# Mutations in a minibinder against ABI gene family member 3-like

The target is ABI gene family member 3-like, from Euteleostomi.

Target sequence: MAELQQLQEFEIPTGREALLGNHRALLRVADYCEDNYAKATDKRKALEETMAFTTQALASVAYQVGNLAGHTLRMLDLQGAALRQVEARVSTLGQVRGWEGVLC

Starting binder sequence: SEELRELIDIVFDIVDAVKKLVRIAYRRFSEFIEENDDDSDDSDFGDKAYEFLQRLWSMVNDLRSEVQSLRDRLE

Backbone model:
Amino acid sequence: MAELQQLQEFEIPTGREALLGNHRALLRVADYCEDNYAKATDKRKALEETMAFTTQALASVAYQVGNLAGHTLRMLDLQGAALRQVEARVSTLGQVRGWEGVLC
Amino acid sequence: SEELRELIDIVFDIVDAVKKLVRIAYRRFSEFIEENDDDSDDSDFGDKAYEFLQRLWSMVNDLRSEVQSLRDRLE
């Protein structure tokens, strides 16, 4: 798990290109799976291979979605922090009308 | 941001490629079952493969919904 994440994190700085490459690789796997069944002597083994590749692809994409969800969560947290700072500053500015209260 | 939204769109394409793989597996499964009549050695395999493919199809659709949810949160 951690070792797989380390390899994926190495690709994060080029994230767009890595995702495009993954998409192209999956399309090539799909072409292979279309072709391998027709050519196979052992049809059951070819089907099992297709199911195995599909499982690996699904697991890989689920990992990528998880990473993407993490980036999305981080962005939302940063926006929330910025909004809380605005709220706090406006609240402080609103206490200017407390001039009469200071005279107490 | 536009950069994160672009990545989400590429992930949609990747998920759709996985859906294509699931459809290929379903088609090959159907062909395998028809070609291998009532072979008793293959009946247990057929049941397990069908359930597995149904699970994969459900999972990929769930994953697509999660990606859509991420996209909606950025709009």
């Amino acid at each position: 798990m951690a070792e797989l994440q380390q390899l994926q994190e190495f690709e994060i700085p080029t994230g767009r290109e890595a995702l495009l490459g993954n998409h192209r690789a999956l399309l090539r796997v799909a072409d292979y799976c279309e072709d391998n069944y027709a050519k196979a002597t052992d049809k059951r083994k070819a089907l099992e291979e297709t199911m195995a590749f599909t499982t690996q692809a699904l697991a890989s994409v689920a990992y990528q979605v998880g990473n993407l969800a993490g980036h999305t969560l981080r962005m939302l947290d940063l926006q929330g922090a910025a909004l809380r700072q605005v709220e706090a500053r406006v609240s402080t500015l609103g206490q200017v009308r407390g001039w009469e209260g200071v005279l107490c | 941001s536009e950069e994160l939204r672009e990545l989400i769109d590429i992930v949609f394409d990747i998920v759709d490629a996985v859906k294509k793989l699931v459809r290929i597996a379903y088609r090959r499964f159907s062909e395998f079952i028809e070609e291998n009549d009532d072979d008793s050695d293959d009946s247990d395999f057929g049941d397990k493969a069908y359930e597995f493919l149904q699970r994969l199809w459900s999972m990929v659709n769930d994953l697509r919904s999660e990606v859509q949810s991420l996209r909606d949160r950025l709009e």

All structures and changes in binding described here are computed predictions, not measurements.

## Contacts along binder helices 1 and 2

Trial 1 mutates binder isoleucine 14 to phenylalanine, and predicted affinity is far lower than for the starting design, which serves as the baseline. Ile14 sits in helix 1 against target Leu19, His23 and Val61. The ring keeps these partners and adds Asn22 and Leu26, but binder Leu21, Ile24 and Phe32 each lose a contact farther along. The extra bulk probably shifts the helix.

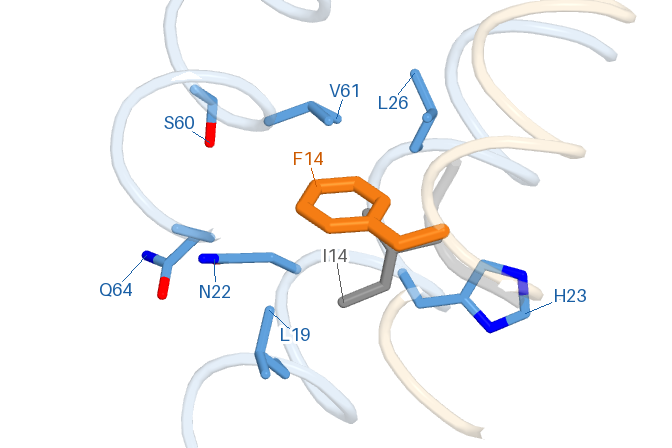
Isoleucine 14 to phenylalanine near target Leu19, Asn22, His23, Leu26 and Val61, with the old side chain gray, the new one orange and target residues blue. In every panel, a dashed line is a polar contact in that particular model; some don't hold up in repeat predictions, and the text doesn't count them.

In trial 2, leucine 70 to phenylalanine comes out far behind in the prediction. Both side chains reach from helix 2 to target Leu68, Ala69 and Thr72. With the ring present, however, binder Ile8 and Val11 lose their hold on target Leu68, which suggests crowding where the two binder helices meet.

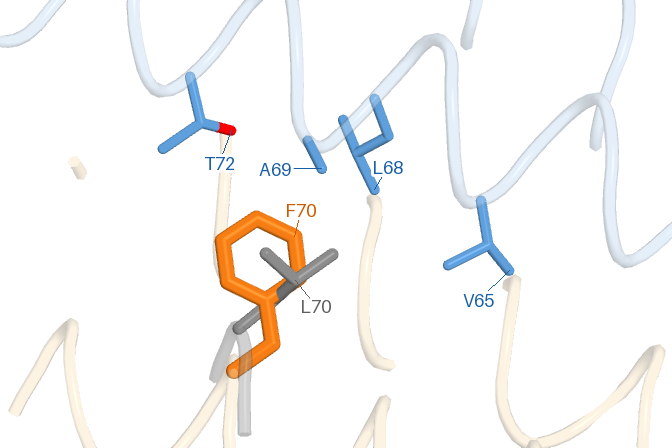
Leucine 70 to phenylalanine, with target Val65, Leu68, Ala69 and Thr72.

Trial 3, arginine 28 to tyrosine, leaves predicted affinity about the same. Tyrosine gives up the salt bridge to target Glu34 but retains the hydrogen bond to its backbone and the contact with Tyr37. It also touches target Cys33 and Leu47 and hydrogen-bonds to the Cys33 backbone, apparently an even trade. The baseline keeps arginine.

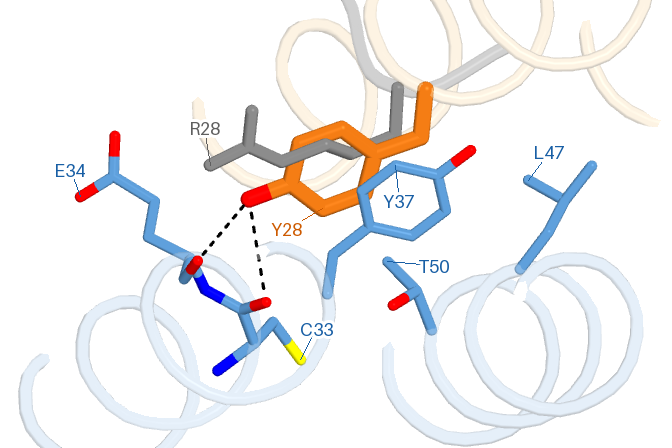
Arginine 28 to tyrosine, with target Cys33, Glu34, Tyr37 and Leu47.

With isoleucine 10 to arginine in trial 4, predicted affinity is lower. Either residue lies against target Leu19 and Leu20, so the contacts alone do not explain the result. A charged side chain may be a poor cover for two leucines, especially near the target's positive Arg16.

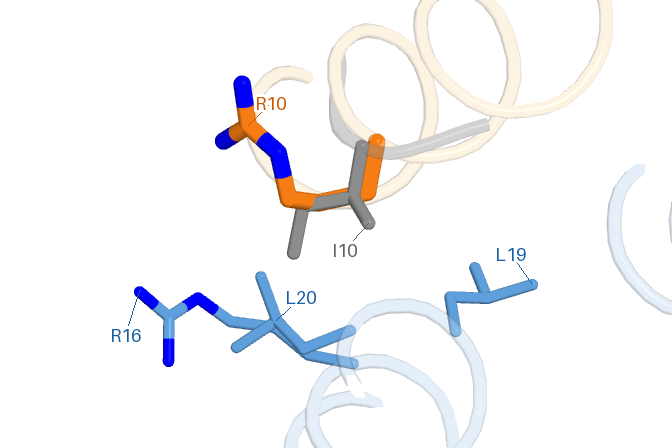
Isoleucine 10 to arginine, with target Arg16, Leu19 and Leu20.

Trial 5 changes phenylalanine 32 to glutamine, and the variant falls far behind in the prediction. Phe32 rests on target Lys43, Arg44 and Leu47 while its backbone hydrogen-bonds to Tyr37. The glutamine variant cannot be placed reliably on the target, which suggests that the ring anchors this end of helix 1.

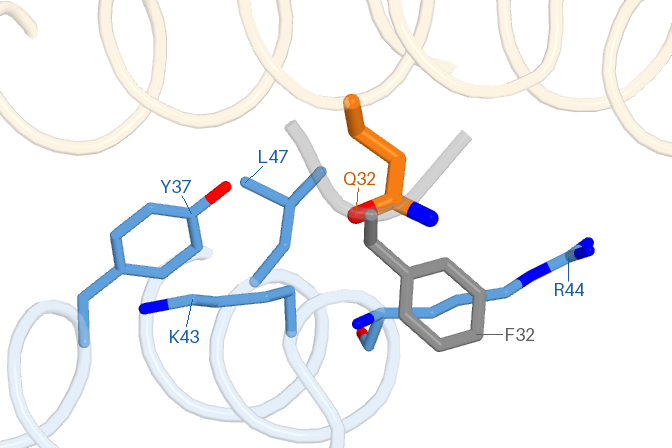
Phenylalanine 32 to glutamine, with target Tyr37, Lys43, Arg44 and Leu47.

## The middle of helix 2

Trial 6 mutates leucine 56 to alanine, and predicted affinity is higher. Leu56 presses on target Thr54, whereas alanine only grazes Thr54 and Leu58. Binder Leu21 exchanges target Val29 and Ala30 for Phe53, and binder Phe45 and Lys48 reach target Trp99 and Val102, respectively. Removing bulk may let the binder settle into a better fit. The Ala56 design becomes the baseline.

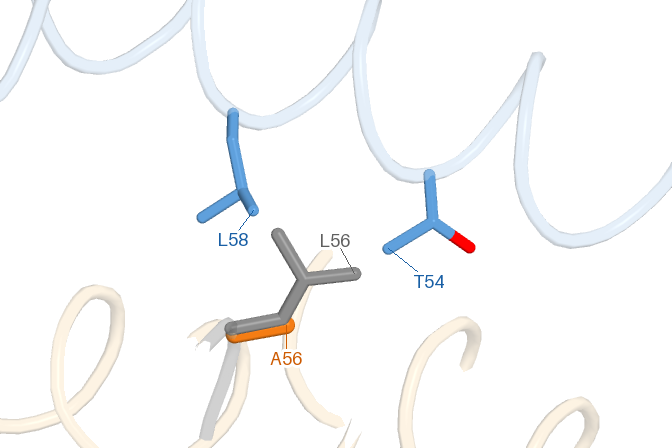
Leucine 56 to alanine, with target Thr54 and Leu58 and the old binder superimposed on the new pose.

In trial 7, phenylalanine 52 to asparagine gives a far lower predicted affinity. The ring spans target Met51, Thr54, Trp99 and Val102, while asparagine makes no lasting contact. A short polar side chain seems unable to cover this largely nonpolar surface.

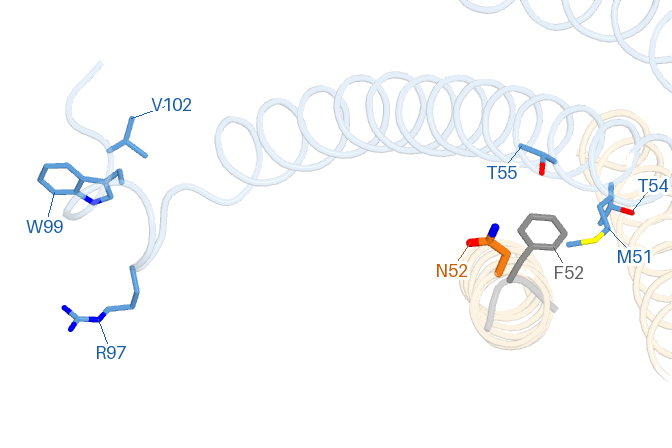
Phenylalanine 52 to asparagine, with target Met51, Thr54, Trp99 and Val102.

## The N-terminal half of helix 1

Leucine 4 to phenylalanine, in trial 8, comes out behind in the prediction. The ring preserves the leucine's contacts with target His71, Thr72 and Met75 and adds Leu68. The local contacts do not account for the decline, although the broad, rigid ring may fit less comfortably.

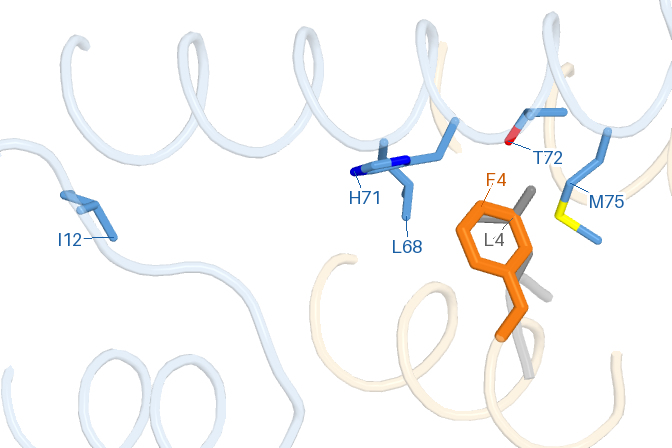
Leucine 4 to phenylalanine, with target Leu68, His71, Thr72 and Met75.

Trial 9 mutates isoleucine 14 to glycine, with essentially no change in predicted affinity. Firm packing against target Leu19, His23 and Val61 gives way to faint contact with His23, Leu26 and Val61. Taken with the phenylalanine result, this suggests that the site tolerates a gap better than excess bulk. Ile14 stays in the baseline.

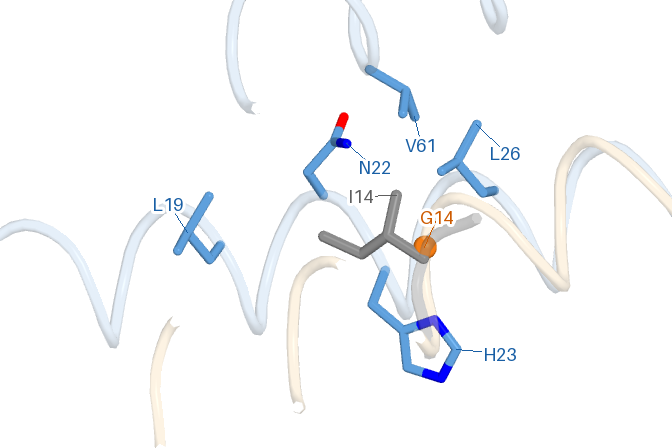
Isoleucine 14 to glycine, with target Leu19, His23, Leu26 and Val61.

In trial 10, leucine 4 to glutamate lowers predicted affinity. Glutamate keeps only target Met75, losing His71 and Thr72. Since the aromatic replacement also falls behind, the position appears to favor a nonpolar side chain of moderate size.

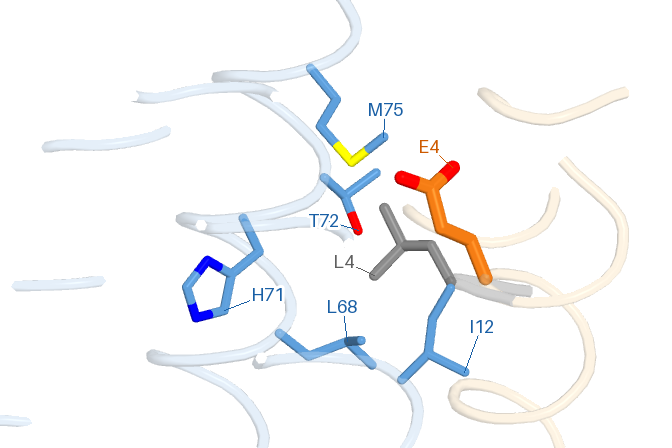
Leucine 4 to glutamate, with target His71, Thr72 and Met75.

## Helix 2 on either side of its middle

Trial 11 changes phenylalanine 45 to leucine, and predicted affinity is lower. Phe45 contacts target Arg44, Leu47, Glu48 and Trp99, of which leucine reaches only Arg44. Nonpolar character alone seems insufficient without the reach of the ring.

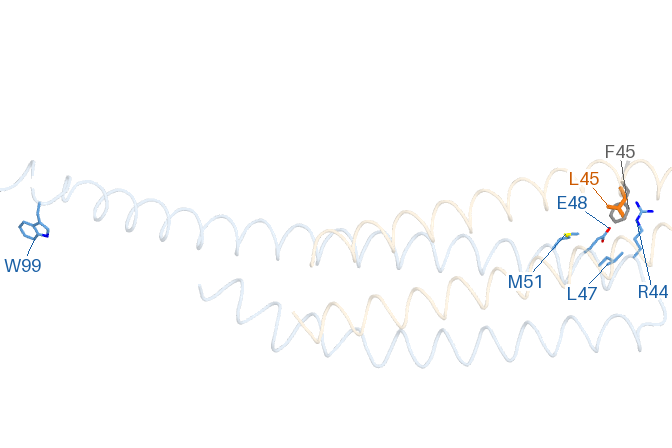
Phenylalanine 45 to leucine, with target Arg44, Leu47, Glu48 and Trp99.

Phenylalanine 45 to glutamate, in trial 12, comes out behind in the prediction. Glutamate could in principle pair with target Arg44, but it holds no consistent contact with the target. Both replacements point to the value of a broad packing surface here.

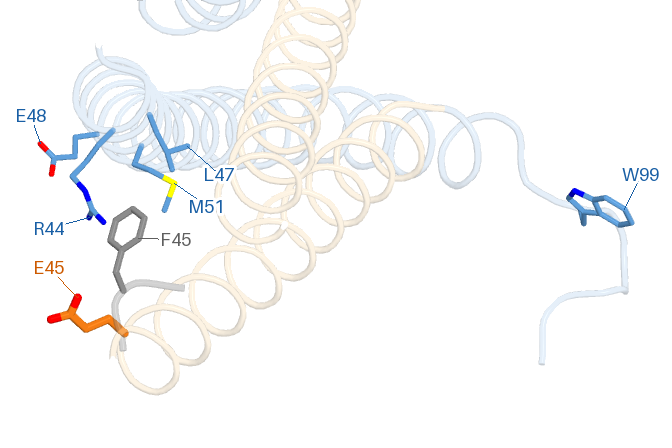
Phenylalanine 45 to glutamate, with target Arg44, Leu47, Glu48 and Trp99.

For leucine 63 to isoleucine in trial 13, predicted affinity is lower. Leucine touches target Ala62, Val65 and Leu93, whereas isoleucine touches only Val61. The two are the same size, so the likely cause is shape: isoleucine branches closer to the backbone and directs its bulk elsewhere.

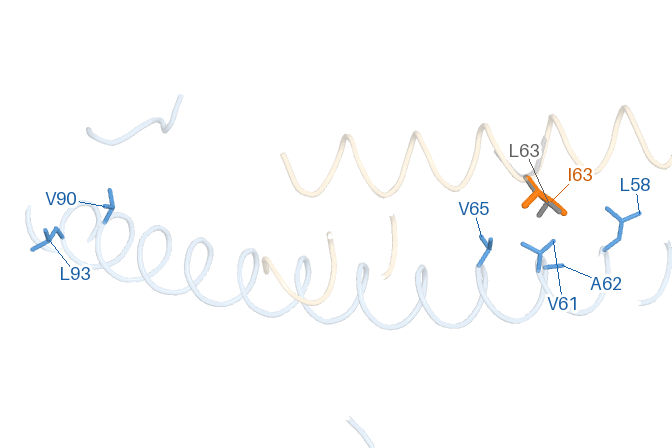
Leucine 63 to isoleucine, with target Val61, Ala62, Val65 and Leu93.

Trial 14 mutates alanine 49 to tyrosine, which comes out ahead in the prediction. Alanine touches target Met51 and Trp99. Tyrosine keeps Met51, lies against Leu47 and hydrogen-bonds to the Leu47 backbone, and binder Met59 gains target Leu58. The added packing and hydrogen bond plausibly outweigh several lost contacts, including those of binder positions 45 and 49 with Trp99. The baseline now carries both Tyr49 and Ala56.

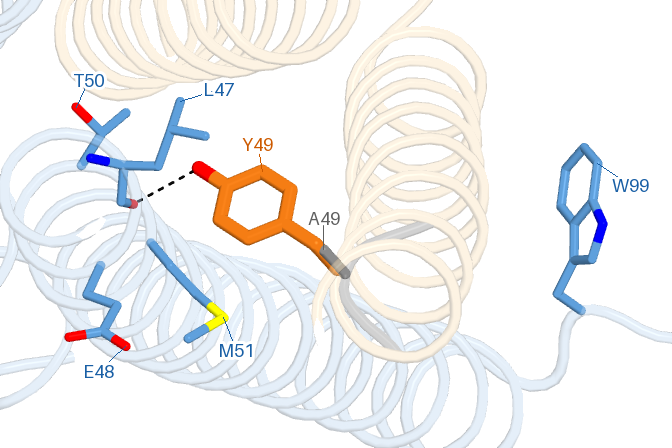
Alanine 49 to tyrosine, with target Leu47, Met51 and Trp99.

## Around target Arg44, Leu47 and Met51

In trial 15, phenylalanine 29 to alanine gives a far lower predicted affinity. Phe29 only brushes target Leu47, and alanine is similarly faint against Leu47 and Met51, so direct contacts do not explain the size of the effect. The ring may instead brace the binder's own helices and position neighboring side chains.

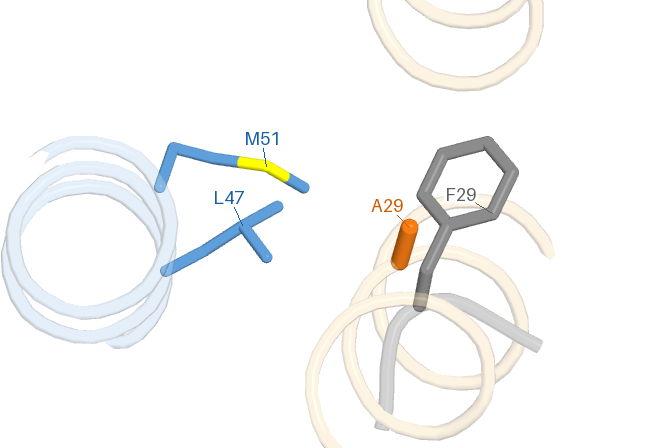
Phenylalanine 29 to alanine, with target Leu47 and Met51.

Trial 16, phenylalanine 52 to glutamine, lands far behind in the prediction. Glutamine retains target Met51 but loses Thr54. Binder Tyr49 also loses its packing and hydrogen bond with target Leu47, and binder Arg28 its salt bridge to Glu34. As with asparagine, an amide appears to be a poor substitute for the ring, which may also support surrounding contacts.

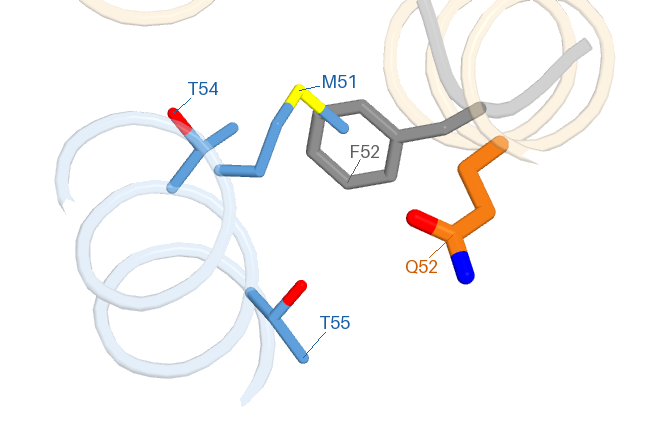
Phenylalanine 52 to glutamine, with target Met51, Thr54 and Thr55.

With aspartate 42 to leucine in trial 17, predicted affinity is about level with the baseline. A salt bridge to target Arg44 becomes a packing contact with the same residue, suggesting that the charge pair is not essential. Asp42 is retained.

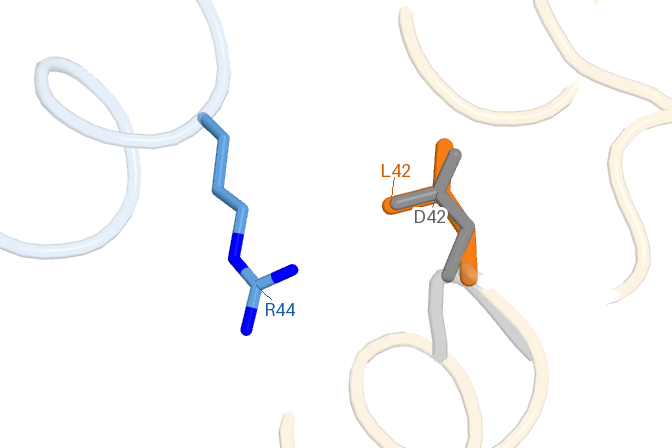
Aspartate 42 to leucine, with target Arg44.

## Helix 1 near target Arg16

Trial 18 changes leucine 7 to phenylalanine and comes out roughly even in the prediction. Both residues contact target Arg16 and Leu19, and the ring trades Ile12 for Gly15. The site seems to accommodate a larger side chain without benefiting from it, and the baseline keeps Leu7.

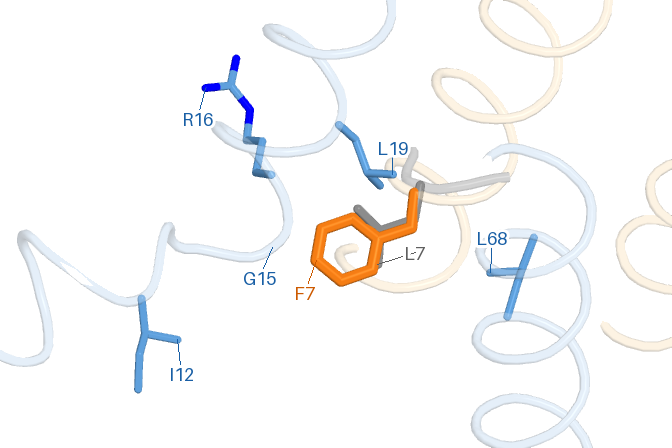
Leucine 7 to phenylalanine, with target Ile12, Gly15, Arg16 and Leu19.

## The final design and the target's preferences

The best design combines leucine 56 to alanine with alanine 49 to tyrosine. Its predicted affinity is far higher than that of the starting design, and its interface is modelled with confidence.

Final binder sequence: SEELRELIDIVFDIVDAVKKLVRIAYRRFSEFIEENDDDSDDSDFGDKYYEFLQRAWSMVNDLRSEVQSLRDRLE

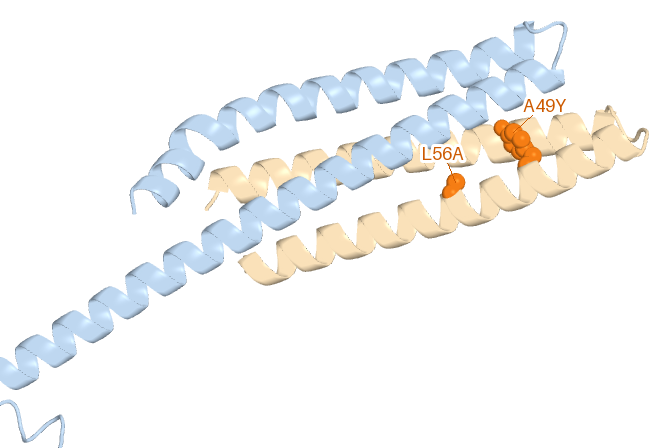
The final complex, with the target pale blue, the binder pale orange and the side chains that differ from the start as orange spheres.

The predictions favor an aromatic cluster over the target surface from Lys43 to Thr54. Binder Phe32, Phe45 and Phe52 supply broad nonpolar faces, and Tyr49 adds packing and a hydrogen bond to the target backbone. Phe29 is also favored despite little direct contact. Nearby, position 56 does better with a small alanine than with leucine.

Along the rest of the interface, the predictions favor aliphatic side chains: binder Ile10 on target Leu19 and Leu20, Leu63 on Ala62 and Val65, and Leu4 and Leu70 around Thr72. There is more latitude at binder positions 7, 28 and 42, where a ring or the exchange of a salt bridge for packing makes little difference, and position 14 tolerates glycine.

The changes predicted to weaken binding, and so best avoided, are smaller or polar replacements for the four phenylalanines, charge at binder positions 4 and 10, phenylalanine at 4, 14 and 70, and isoleucine at 63.